# Mutating a minibinder against a guanylate cyclase-related protein

The target is a guanylate cyclase-related protein from Sphingomonadales.

Target sequence: MKGIIYSELVGFLDEKGGPSFTEEVLAGADLPHGGAFSRVSRYPWEQAVQVVASASRISGADAGDLCEEFGRFLFDRFTVLYTDIVERYPTAEGMLAHVEDHIHEEVRVLYPDAEPPHVASRKEGDGFVVEYSSHRPFAHIAYGLVQGCMKHFDDPRSINWLDRDPSGQTAFFRIQ

Starting binder: NLPDFSDPEERREVLRRLRERLQEIYDREGENAVEWYFFLLEFNDADFWGDLFEEMEDVYDEFMEEIRAQ

Computed backbone of the complex, before any changes:
């Protein structure tokens, strides 16, 4: 996983609890580099899980709640880091639909004979459903990212868990 | 339903197409669009690629180094 995501995670901890909290969380995360994340390096995704688990232990906050908070923080950071990309979308639904189309489209571009995973936003009345499916247990981060997206575009619809796996590997979010 | 990329020729072809795709996106939309493209690929599709994804990361990193050195 790219070091920029870890730099943003450290920035999130700093904003949440200050430098002393961040130092304690990183020291407690059992990291081979002690929390010295470089933006240009890559790190195993498991290290993000270790950081969140440490933050949960030290703060007493639920790990899923921390992940959702981080997802909201991360989307706000994307609006600064990737302003030119985010500005292309007139609506939250349009941006979220493009993210899902990327899964289908890019698999076939890189491997034309592929049968890609079934992931699709679907309309349901005045709302839609978003799916998260990965070996990485980040469904709560994805939920927070969707929340941040809706807030950025001033979309007042609520986001609810439709279905989820306790591992955090699969989930469906209903926006209505 | 995940593919098995045990065939070395299939792996090489995916990596070649990735390099071409990165160049296409860069030429059309610039560096931020390339970073965003690969972020989405990692976040949404890493499971599909399995252990091939590590080599895809290498292709991406080499590409980014190349364009930033220009």
């Amino acid at each position: 996983m790219k070091g920029i995501i870890y730099s943003e995670l450290v920035g999130f901890l700093d904003e949440k609890g200050g430098p002393s909290f961040t130092e304690e969380v990183l020291a407690g995360a059992d990291l081979p580099h002690g929390g010295a994340f470089s933006r240009v390096s890559r790190y195993p995704w498991e290290q993000a899980v270790q950081v969140v688990a440490s933050a949960s232990r030290i703060s007493g906050a639920d790990a899923g709640d921390l992940c959702e908070e981080f997802g909201r923080f991360l989307f706000d950071r994307f609006t600064v880091l990737y302003t030119d990309i985010v500005e292309r979308y007139p609506t939250a639904e349009g941006m979220l639909a493009h993210v899902e189309d990327h899964i289908h489209e890019e698999v076939r571009v890189l491997y034309p004979d592929a049968e890609p995973p079934h992931v699709a936003s679907r309309k349901e009345g005045d709302g839609f459903v978003v799916e998260y499916s990965s070996h990485r247990p980040f469904a709560h981060i994805a939920y927070g990212l969707v929340q941040g997206c809706m807030k950025h575009f001033d979309d007042p619809r609520s986001i609810n868990w439709l279905d989820r796996d306790p591992s955090g590997q699969t989930a469906f979010f209903r926006i209505q | 339903n995940l593919p098995d990329f045990s065939d070395p020729e299939e792996r090489r072809e995916v990596l070649r197409r990735l390099r071409e795709r990165l160049q296409e996106i860069y030429d059309r939309e610039g560096e931020n669009a390339v970073e965003w493209y690969f972020f989405l690929l990692e976040f949404n599709d890493a499971d599909f690629w399995g252990d091939l994804f590590e080599e895809m990361e290498d292709v991406y990193d080499e590409f980014m180094e190349e364009i930033r050195a220009q």

Every structure and outcome here is a computed prediction, not a lab measurement.

## p.Arg17Ile and p.Met56Arg

Is this pair likely to harm binding? Yes, it is predicted to bind worse than the starting design, our first reference.

Binder Arg17 lies against target Leu110 and Pro112, while the shorter isoleucine reaches only Leu110. The new Arg56 puts a positive charge near target Arg136, where repulsion could hurt. The binder also moves on the target, and both mutations are dropped.

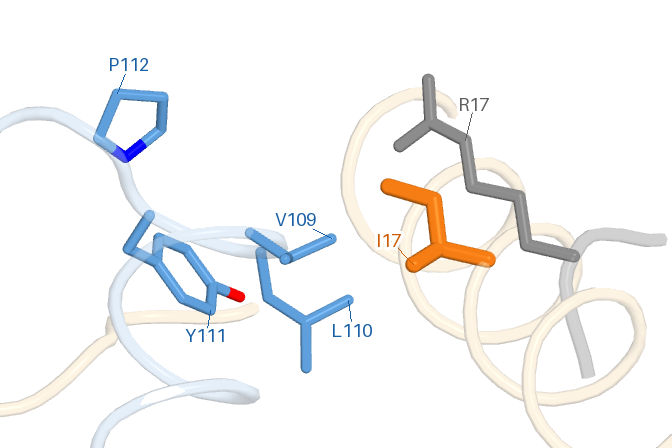
Binder p.Arg17Ile near target Leu110 and Pro112, with the old side chain gray, the new one orange and target residues blue. Only one of the repeated predictions is pictured each time, with dashes for its possible hydrogen bonds; the text counts only contacts that most of the models share.

## p.Phe5Gln, p.Leu40Val and p.Glu42Leu

Are these worth making? Probably not, as binding is predicted to fall.

Gln5 loses the phenylalanine's contact with target Tyr111. Val40 still meets target Val99 but falls short of His102. Leucine cannot replace binder Glu42's salt bridges to target Arg42 and Arg136. Any of these losses could matter, and the reference stays.

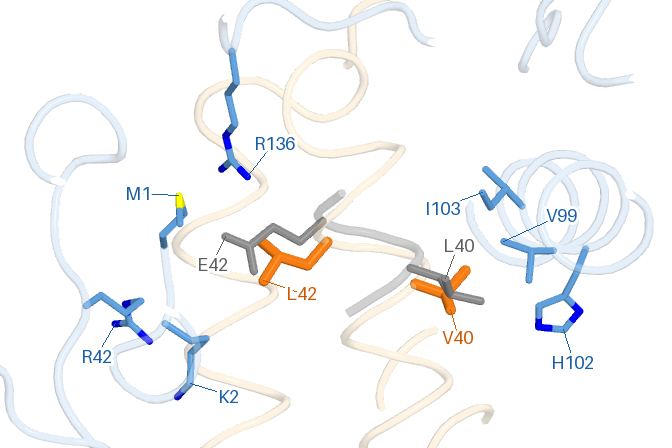
Binder p.Glu42Leu and p.Leu40Val with target Arg42, Arg136, Val99 and His102.

## p.Asn44His

Is predicted binding worse or better with p.Asn44His? Neither: it is about the same.

Binder Asn44 hydrogen-bonds to the backbone of target Val99 and touches Ile103. Histidine rests against both residues without that bond, apparently an even trade. The variant is not kept.

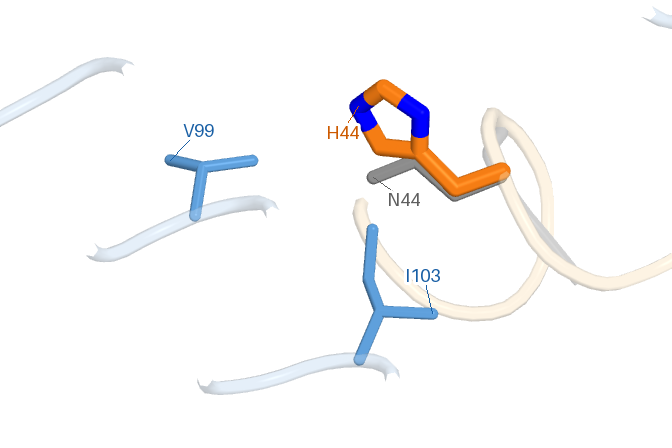
Binder p.Asn44His beside target Val99 and Ile103.

## p.Tyr37Trp and p.Phe43Trp

Are these tryptophans likely to harm binding? No, they are predicted to help.

Both sit on the binder's second helix. Trp37 preserves the tyrosine's hydrogen bond to target Glu106 and extends to Leu110. Trp43 occupies the phenylalanine's place among target Tyr132, Ala142 and Leu145, adds Ile141, and makes a backbone hydrogen bond to Arg136.

Larger rings plausibly bury more hydrophobic surface, though neither is tested alone. This variant becomes the reference.

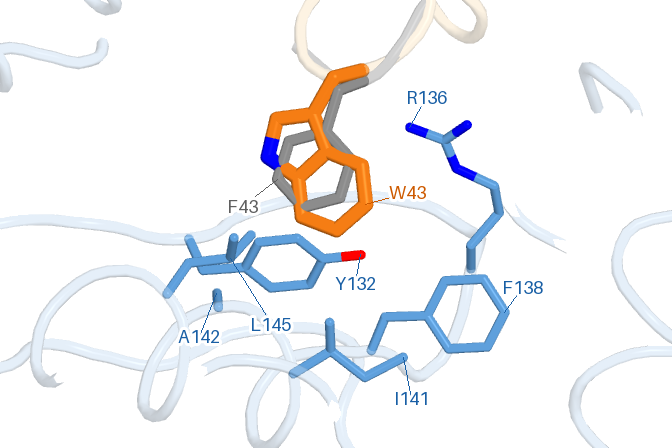
Binder p.Phe43Trp among target Tyr132, Ile141, Ala142 and Leu145.

## p.Asn44His, p.Trp49Phe and p.Glu57Met

Is this combination worth it? Probably, yes: a gain in binding is predicted.

Binder His44 now meets target Glu100 as well as Ile103. Phe49 keeps the tryptophan's contacts with target Val107 and Leu110 but leaves Tyr111. On the binder's third helix, Met57 still lies along target Arg42, without the glutamate's salt bridge. Nearby, binder Trp37 and Leu41 pick up target Ile103, and binder Asp45 hydrogen-bonds to target His104.

The neighbors may settle into a better fit, but the contacts single out no cause, and His44 alone made little difference earlier. All three mutations carry forward.

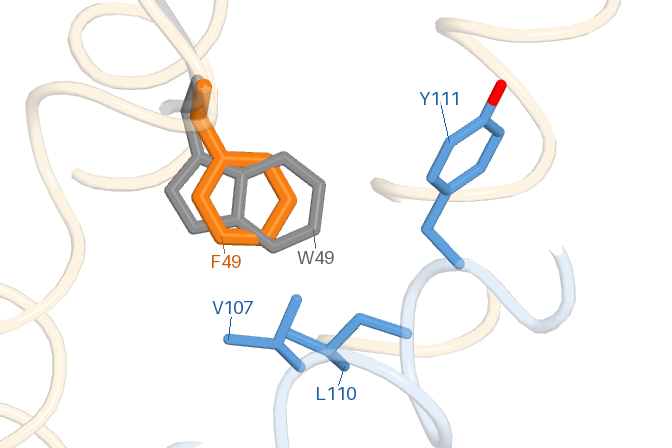
Binder p.Trp49Phe near target Val107, Leu110 and Tyr111.

## p.Leu41Phe and p.Phe49Leu

Is predicted binding worse or better with these swaps? Much worse.

Binder Phe41 adds target Glu106 to the leucine's contacts with Ile103 and Leu110. Leu49, however, loses target Val107 and Leu110 and only grazes Tyr111. Binder Glu10 and Leu18 also let go of target Tyr111 and Leu110, respectively.

This hydrophobic patch may need an aromatic ring at binder position 49, or the added bulk at 41 may disturb it. Neither mutation is kept.

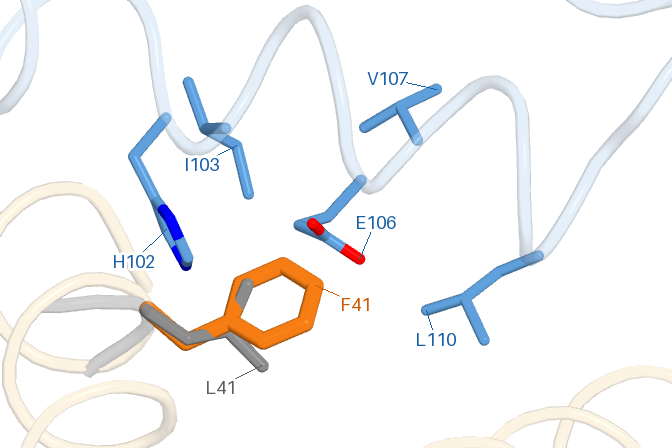
Binder p.Leu41Phe beside target Ile103, Glu106 and Leu110.

## p.Asp45Ala

Is p.Asp45Ala likely to harm binding? No, it is likely beneficial.

Binder Asp45 hydrogen-bonds to target His104 and sits against Val107. Alanine merely brushes target Ile103 and Val107, and binder Trp37 and Leu41 lose some hydrophobic contacts, although binder Glu42 regains its packing against target Arg136.

The contacts alone don't explain the gain. Perhaps holding a carboxylate beside hydrophobic residues costs more than its hydrogen bond repays, and alanine also favors a helix. This variant is the new reference.

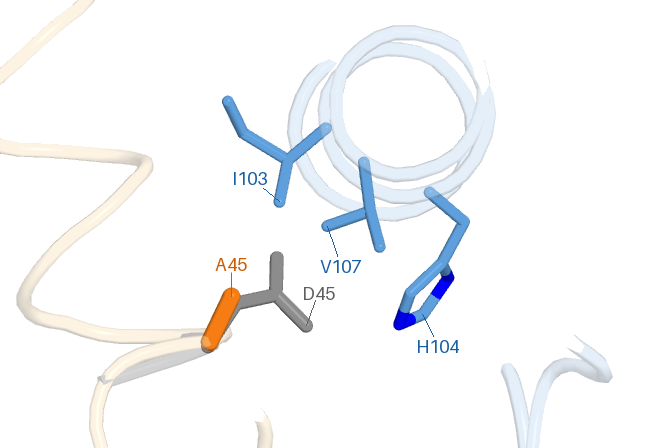
Binder p.Asp45Ala near target Ile103, His104 and Val107.

## p.Asp51Ser, p.Glu54Asp and p.Ile67Val

Are these third-helix mutations worth making? Not for binding, where little change is expected.

Binder positions 51 and 67 make no lasting contact with the target before or after. Asp54 keeps a backbone hydrogen bond to target Arg42 but loses the glutamate's salt bridge, and binder Asp61 loses its bridge to the same arginine. These charge pairs seem dispensable, and the reference stands.

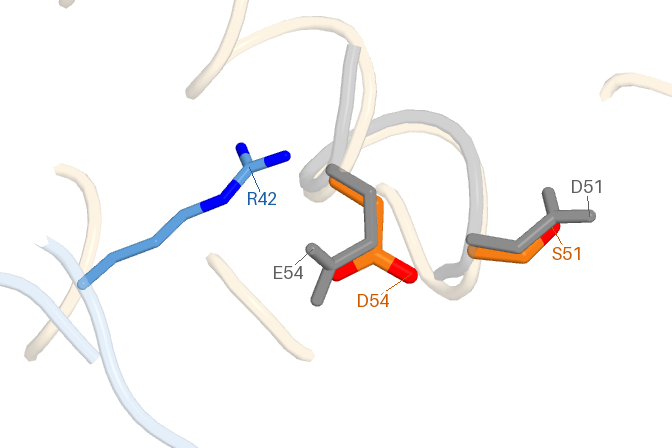
Binder p.Glu54Asp and p.Asp51Ser, with target Arg42.

## p.Glu10Gln, p.Phe39Met and p.Ala45Pro

Do these make predicted binding worse or better? Far worse.

Binder Gln10 loses the glutamate's hydrogen bond to target Tyr111. Met39 keeps target Phe78 but misses Ile5, which the phenylalanine also covers. Pro45 makes firmer contact than alanine with target Ile103 and Val107, but proline lacks the backbone NH a helix relies on and could distort the second helix. The blame cannot be divided, and all three are discarded.

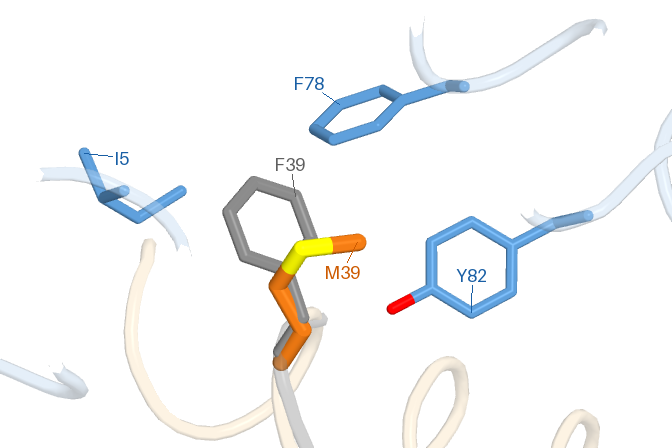
Binder p.Phe39Met near target Ile5, Phe78 and Tyr82.

## p.Glu54Asp and p.Glu65Ala

Is this pair likely to harm binding? No, it is likely neutral.

The shorter binder Asp54 again keeps the backbone hydrogen bond to target Arg42 and gives up the salt bridge. Binder position 65 stays out of the interface with either side chain. The reference is unchanged.

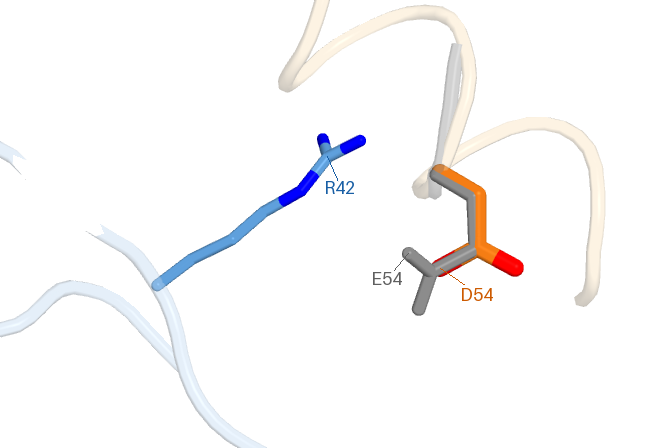
Binder p.Glu54Asp next to target Arg42.

## p.Glu54Asp

Is p.Glu54Asp worth making alone? Not for binding, which is predicted to stay about level.

Binder positions 54 and 61 both lose their salt bridges to target Arg42, while the backbone hydrogen bond survives. Surface salt bridges compete with water, which may be why these count for little. Glu54 stays.

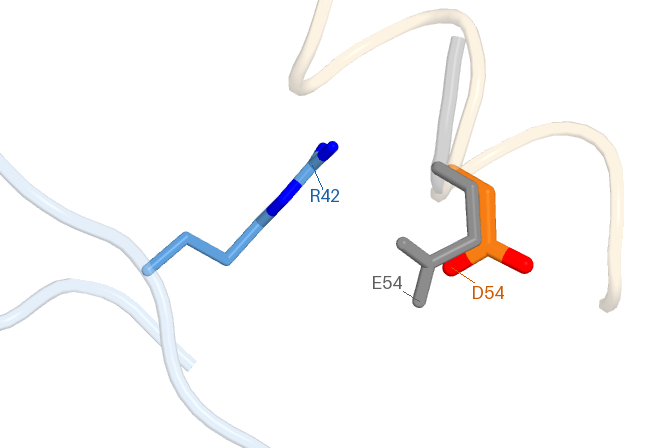
Binder p.Glu54Asp and target Arg42.

## p.Glu35Tyr, p.Phe38Met and p.Asp47Lys

Is predicted binding worse or better with this trio? Worse, by a wide margin.

Binder Glu35 forms a salt bridge with target Arg39 and a hydrogen bond with Tyr82, whereas tyrosine turns to target Ile4 and Glu8. Binder position 38 moves from target Lys2 to Ile4. Lys47 still touches target His135 but loses the aspartate's hydrogen bonds to its side chain and backbone.

Binder Trp36 also leaves target Ile85 and Met95, suggesting that the helix sits differently without these polar anchors. None of the mutations is kept.

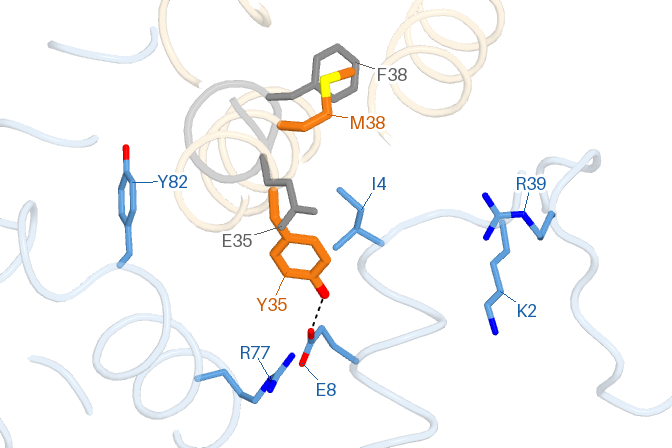
Binder p.Glu35Tyr and p.Phe38Met with target Lys2, Ile4, Glu8, Arg39 and Tyr82.

## p.Glu65Ala

Is p.Glu65Ala alone likely to harm binding? No, it is predicted to make little difference.

Neither glutamate nor alanine at this spot on the binder's third helix holds on to the target, so there is presumably little to gain or lose. The reference stays.

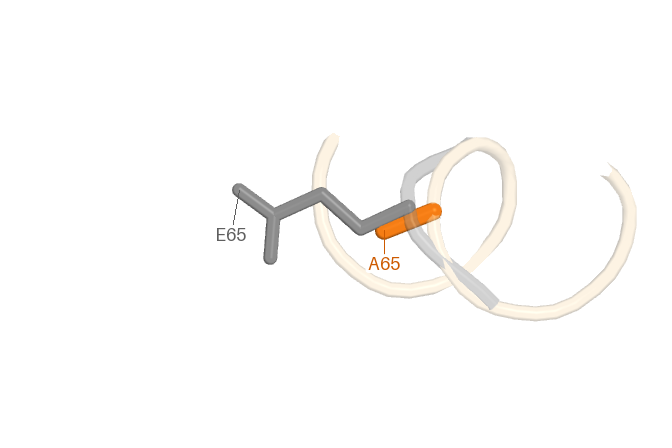
Binder p.Glu65Ala, with no target residue near enough to draw.

## p.Pro3Arg, p.Glu29Leu and p.Phe48Ile

Are these worth it? Probably not, since weaker binding is predicted.

Arg3, in the binder's opening loop, adds a hydrogen bond to target Tyr111, which proline only touches. But Leu29 gives up the glutamate's salt bridge with target Arg88. And where binder Phe48 spans target Val107, Tyr111 and Ala114, isoleucine reaches just Val107. The losses appear to outweigh the new bond, and the variant is dropped.

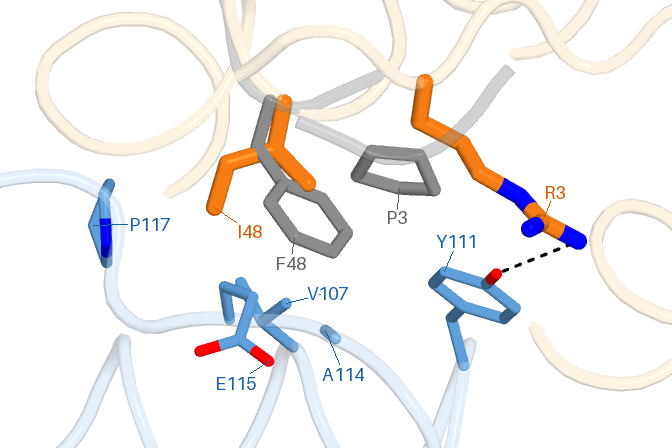
Binder p.Phe48Ile and p.Pro3Arg near target Val107, Tyr111 and Ala114.

## p.Phe5Leu, p.Arg17Lys and p.Leu18Phe

Is binding expected to be worse or better with these? Worse.

Binder Leu5 and Phe18 keep their predecessors' contacts with target Tyr111 and Leu110, respectively. Lys17 retains the charge but loses arginine's hydrogen bond to the target Leu110 backbone and its contact with Pro112. Binder Glu10's bond to target Tyr111 goes too.

Isoleucine at position 17 also missed target Pro112, so arginine's reach may matter, though neither replacement is tested alone. The reference holds.

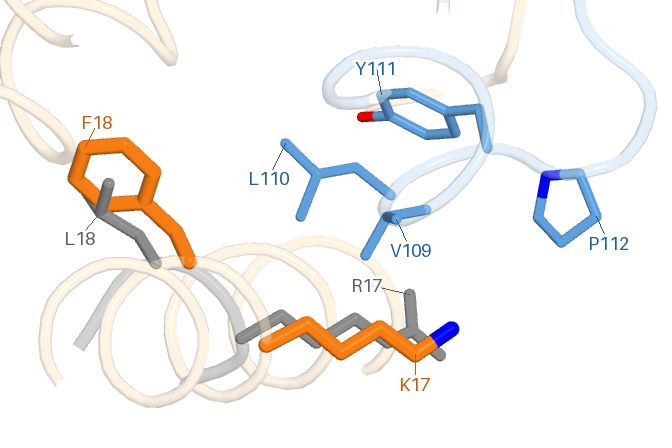
Binder p.Arg17Lys and p.Leu18Phe beside target Leu110, Tyr111 and Pro112.

## p.Met57Tyr

Is p.Met57Tyr likely to harm binding? No, the prediction is roughly unchanged.

Binder Tyr57 keeps the methionine's contact with target Arg42, extends to Met1 and Lys2, and hydrogen-bonds to the Lys2 backbone. The target's N-terminus may be too flexible to reward the extra contact. Met57 remains.

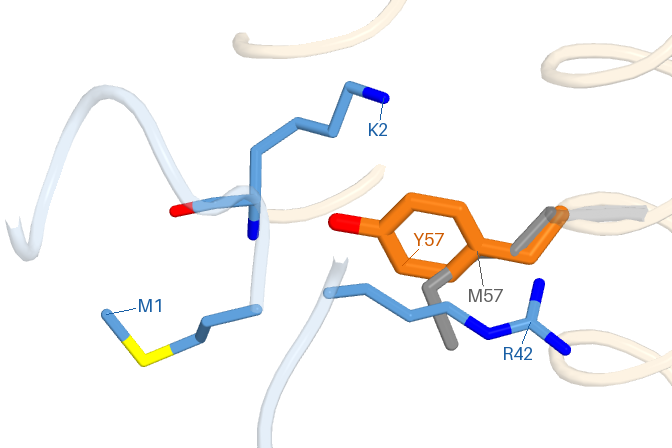
Binder p.Met57Tyr with target Met1, Lys2 and Arg42.

## p.Trp37Tyr, p.His44Asn and p.Met57Glu

Is it worth restoring these starting residues? Probably not, as binding is predicted to drop.

Binder Tyr37 touches target Glu106 without the tryptophan's hydrogen bond, and Asn44 keeps target Ile103 but loses Glu100. Glu57 recovers its salt bridge to target Arg42, while binder Glu54 loses its own. The reference residues seem to help as a group, though individual shares are unknown, and they stay.

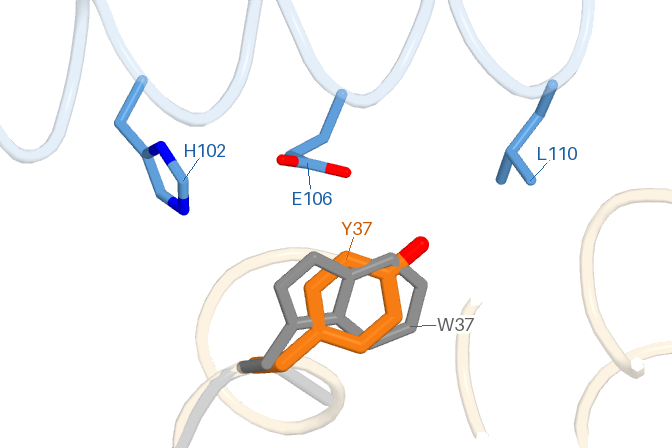
Binder p.Trp37Tyr near target His102, Glu106 and Leu110.

## p.Phe39Leu, p.Leu40Ala and p.Asp47Ile

Is predicted binding worse or better with these mutations? Much worse.

Binder Leu39 still meets target Ile5 and Phe78, but the small Ala40 loses target Val99 and keeps only Ile103. Ile47 touches target Ser134 and forfeits the aspartate's hydrogen bonds to His135. Lysine there lost those bonds too, so Asp47 looks important, although other mutations accompany it both times. This variant is dropped.

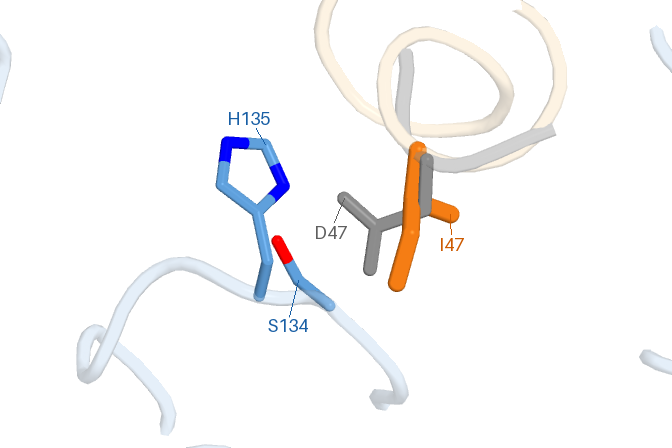
Binder p.Asp47Ile beside target Ser134 and His135.

## What this target wants

The best design carries p.Tyr37Trp, p.Phe43Trp, p.Asn44His, p.Asp45Ala, p.Trp49Phe and p.Glu57Met. It is predicted to bind far better than the start, with a confidently modelled interface.

Final binder: NLPDFSDPEERREVLRRLRERLQEIYDREGENAVEWWFFLLEWHAADFFGDLFEEMMDVYDEFMEEIRAQ

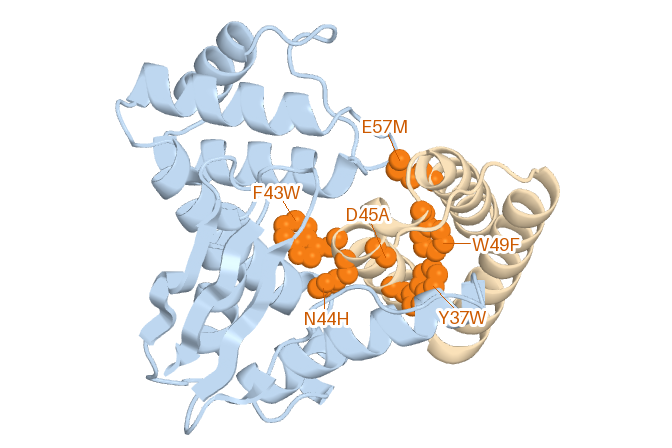
The final complex, with the target pale blue, the binder pale orange and side chains that differ from the start as orange spheres.

The binder's second helix carries most of the interface, and the predictions favor large hydrophobic side chains along it. Trp36 and Phe39 cover the area around target Phe78, Leu40 meets target Val99 and Ile103, and Trp43 sits among target Tyr132, Ile141, Ala142 and Leu145. Binder Leu41, Phe48 and Phe49 cover the stretch from target Val107 to Ala114. Between them, the models prefer alanine to aspartate at position 45, the only gain traced to a single mutation.

Around this core, the predictions favor keeping matched polar partners: binder Glu10 with target Tyr111, Arg17 with the Leu110 backbone, Glu35 with Arg39 and Tyr82, Trp37 with Glu106, Glu42 with Arg136, and Asp47 with His135. Binder positions 51, 54, 57, 65 and 67, on the third helix, look more forgiving.

The models disfavor variants that shrink binder positions 39, 40 or 48, remove the ring at 49, strip those polar partners, put proline in the second helix, or place a positive charge near target Arg136. These warnings come from combined mutations, so each is an inference.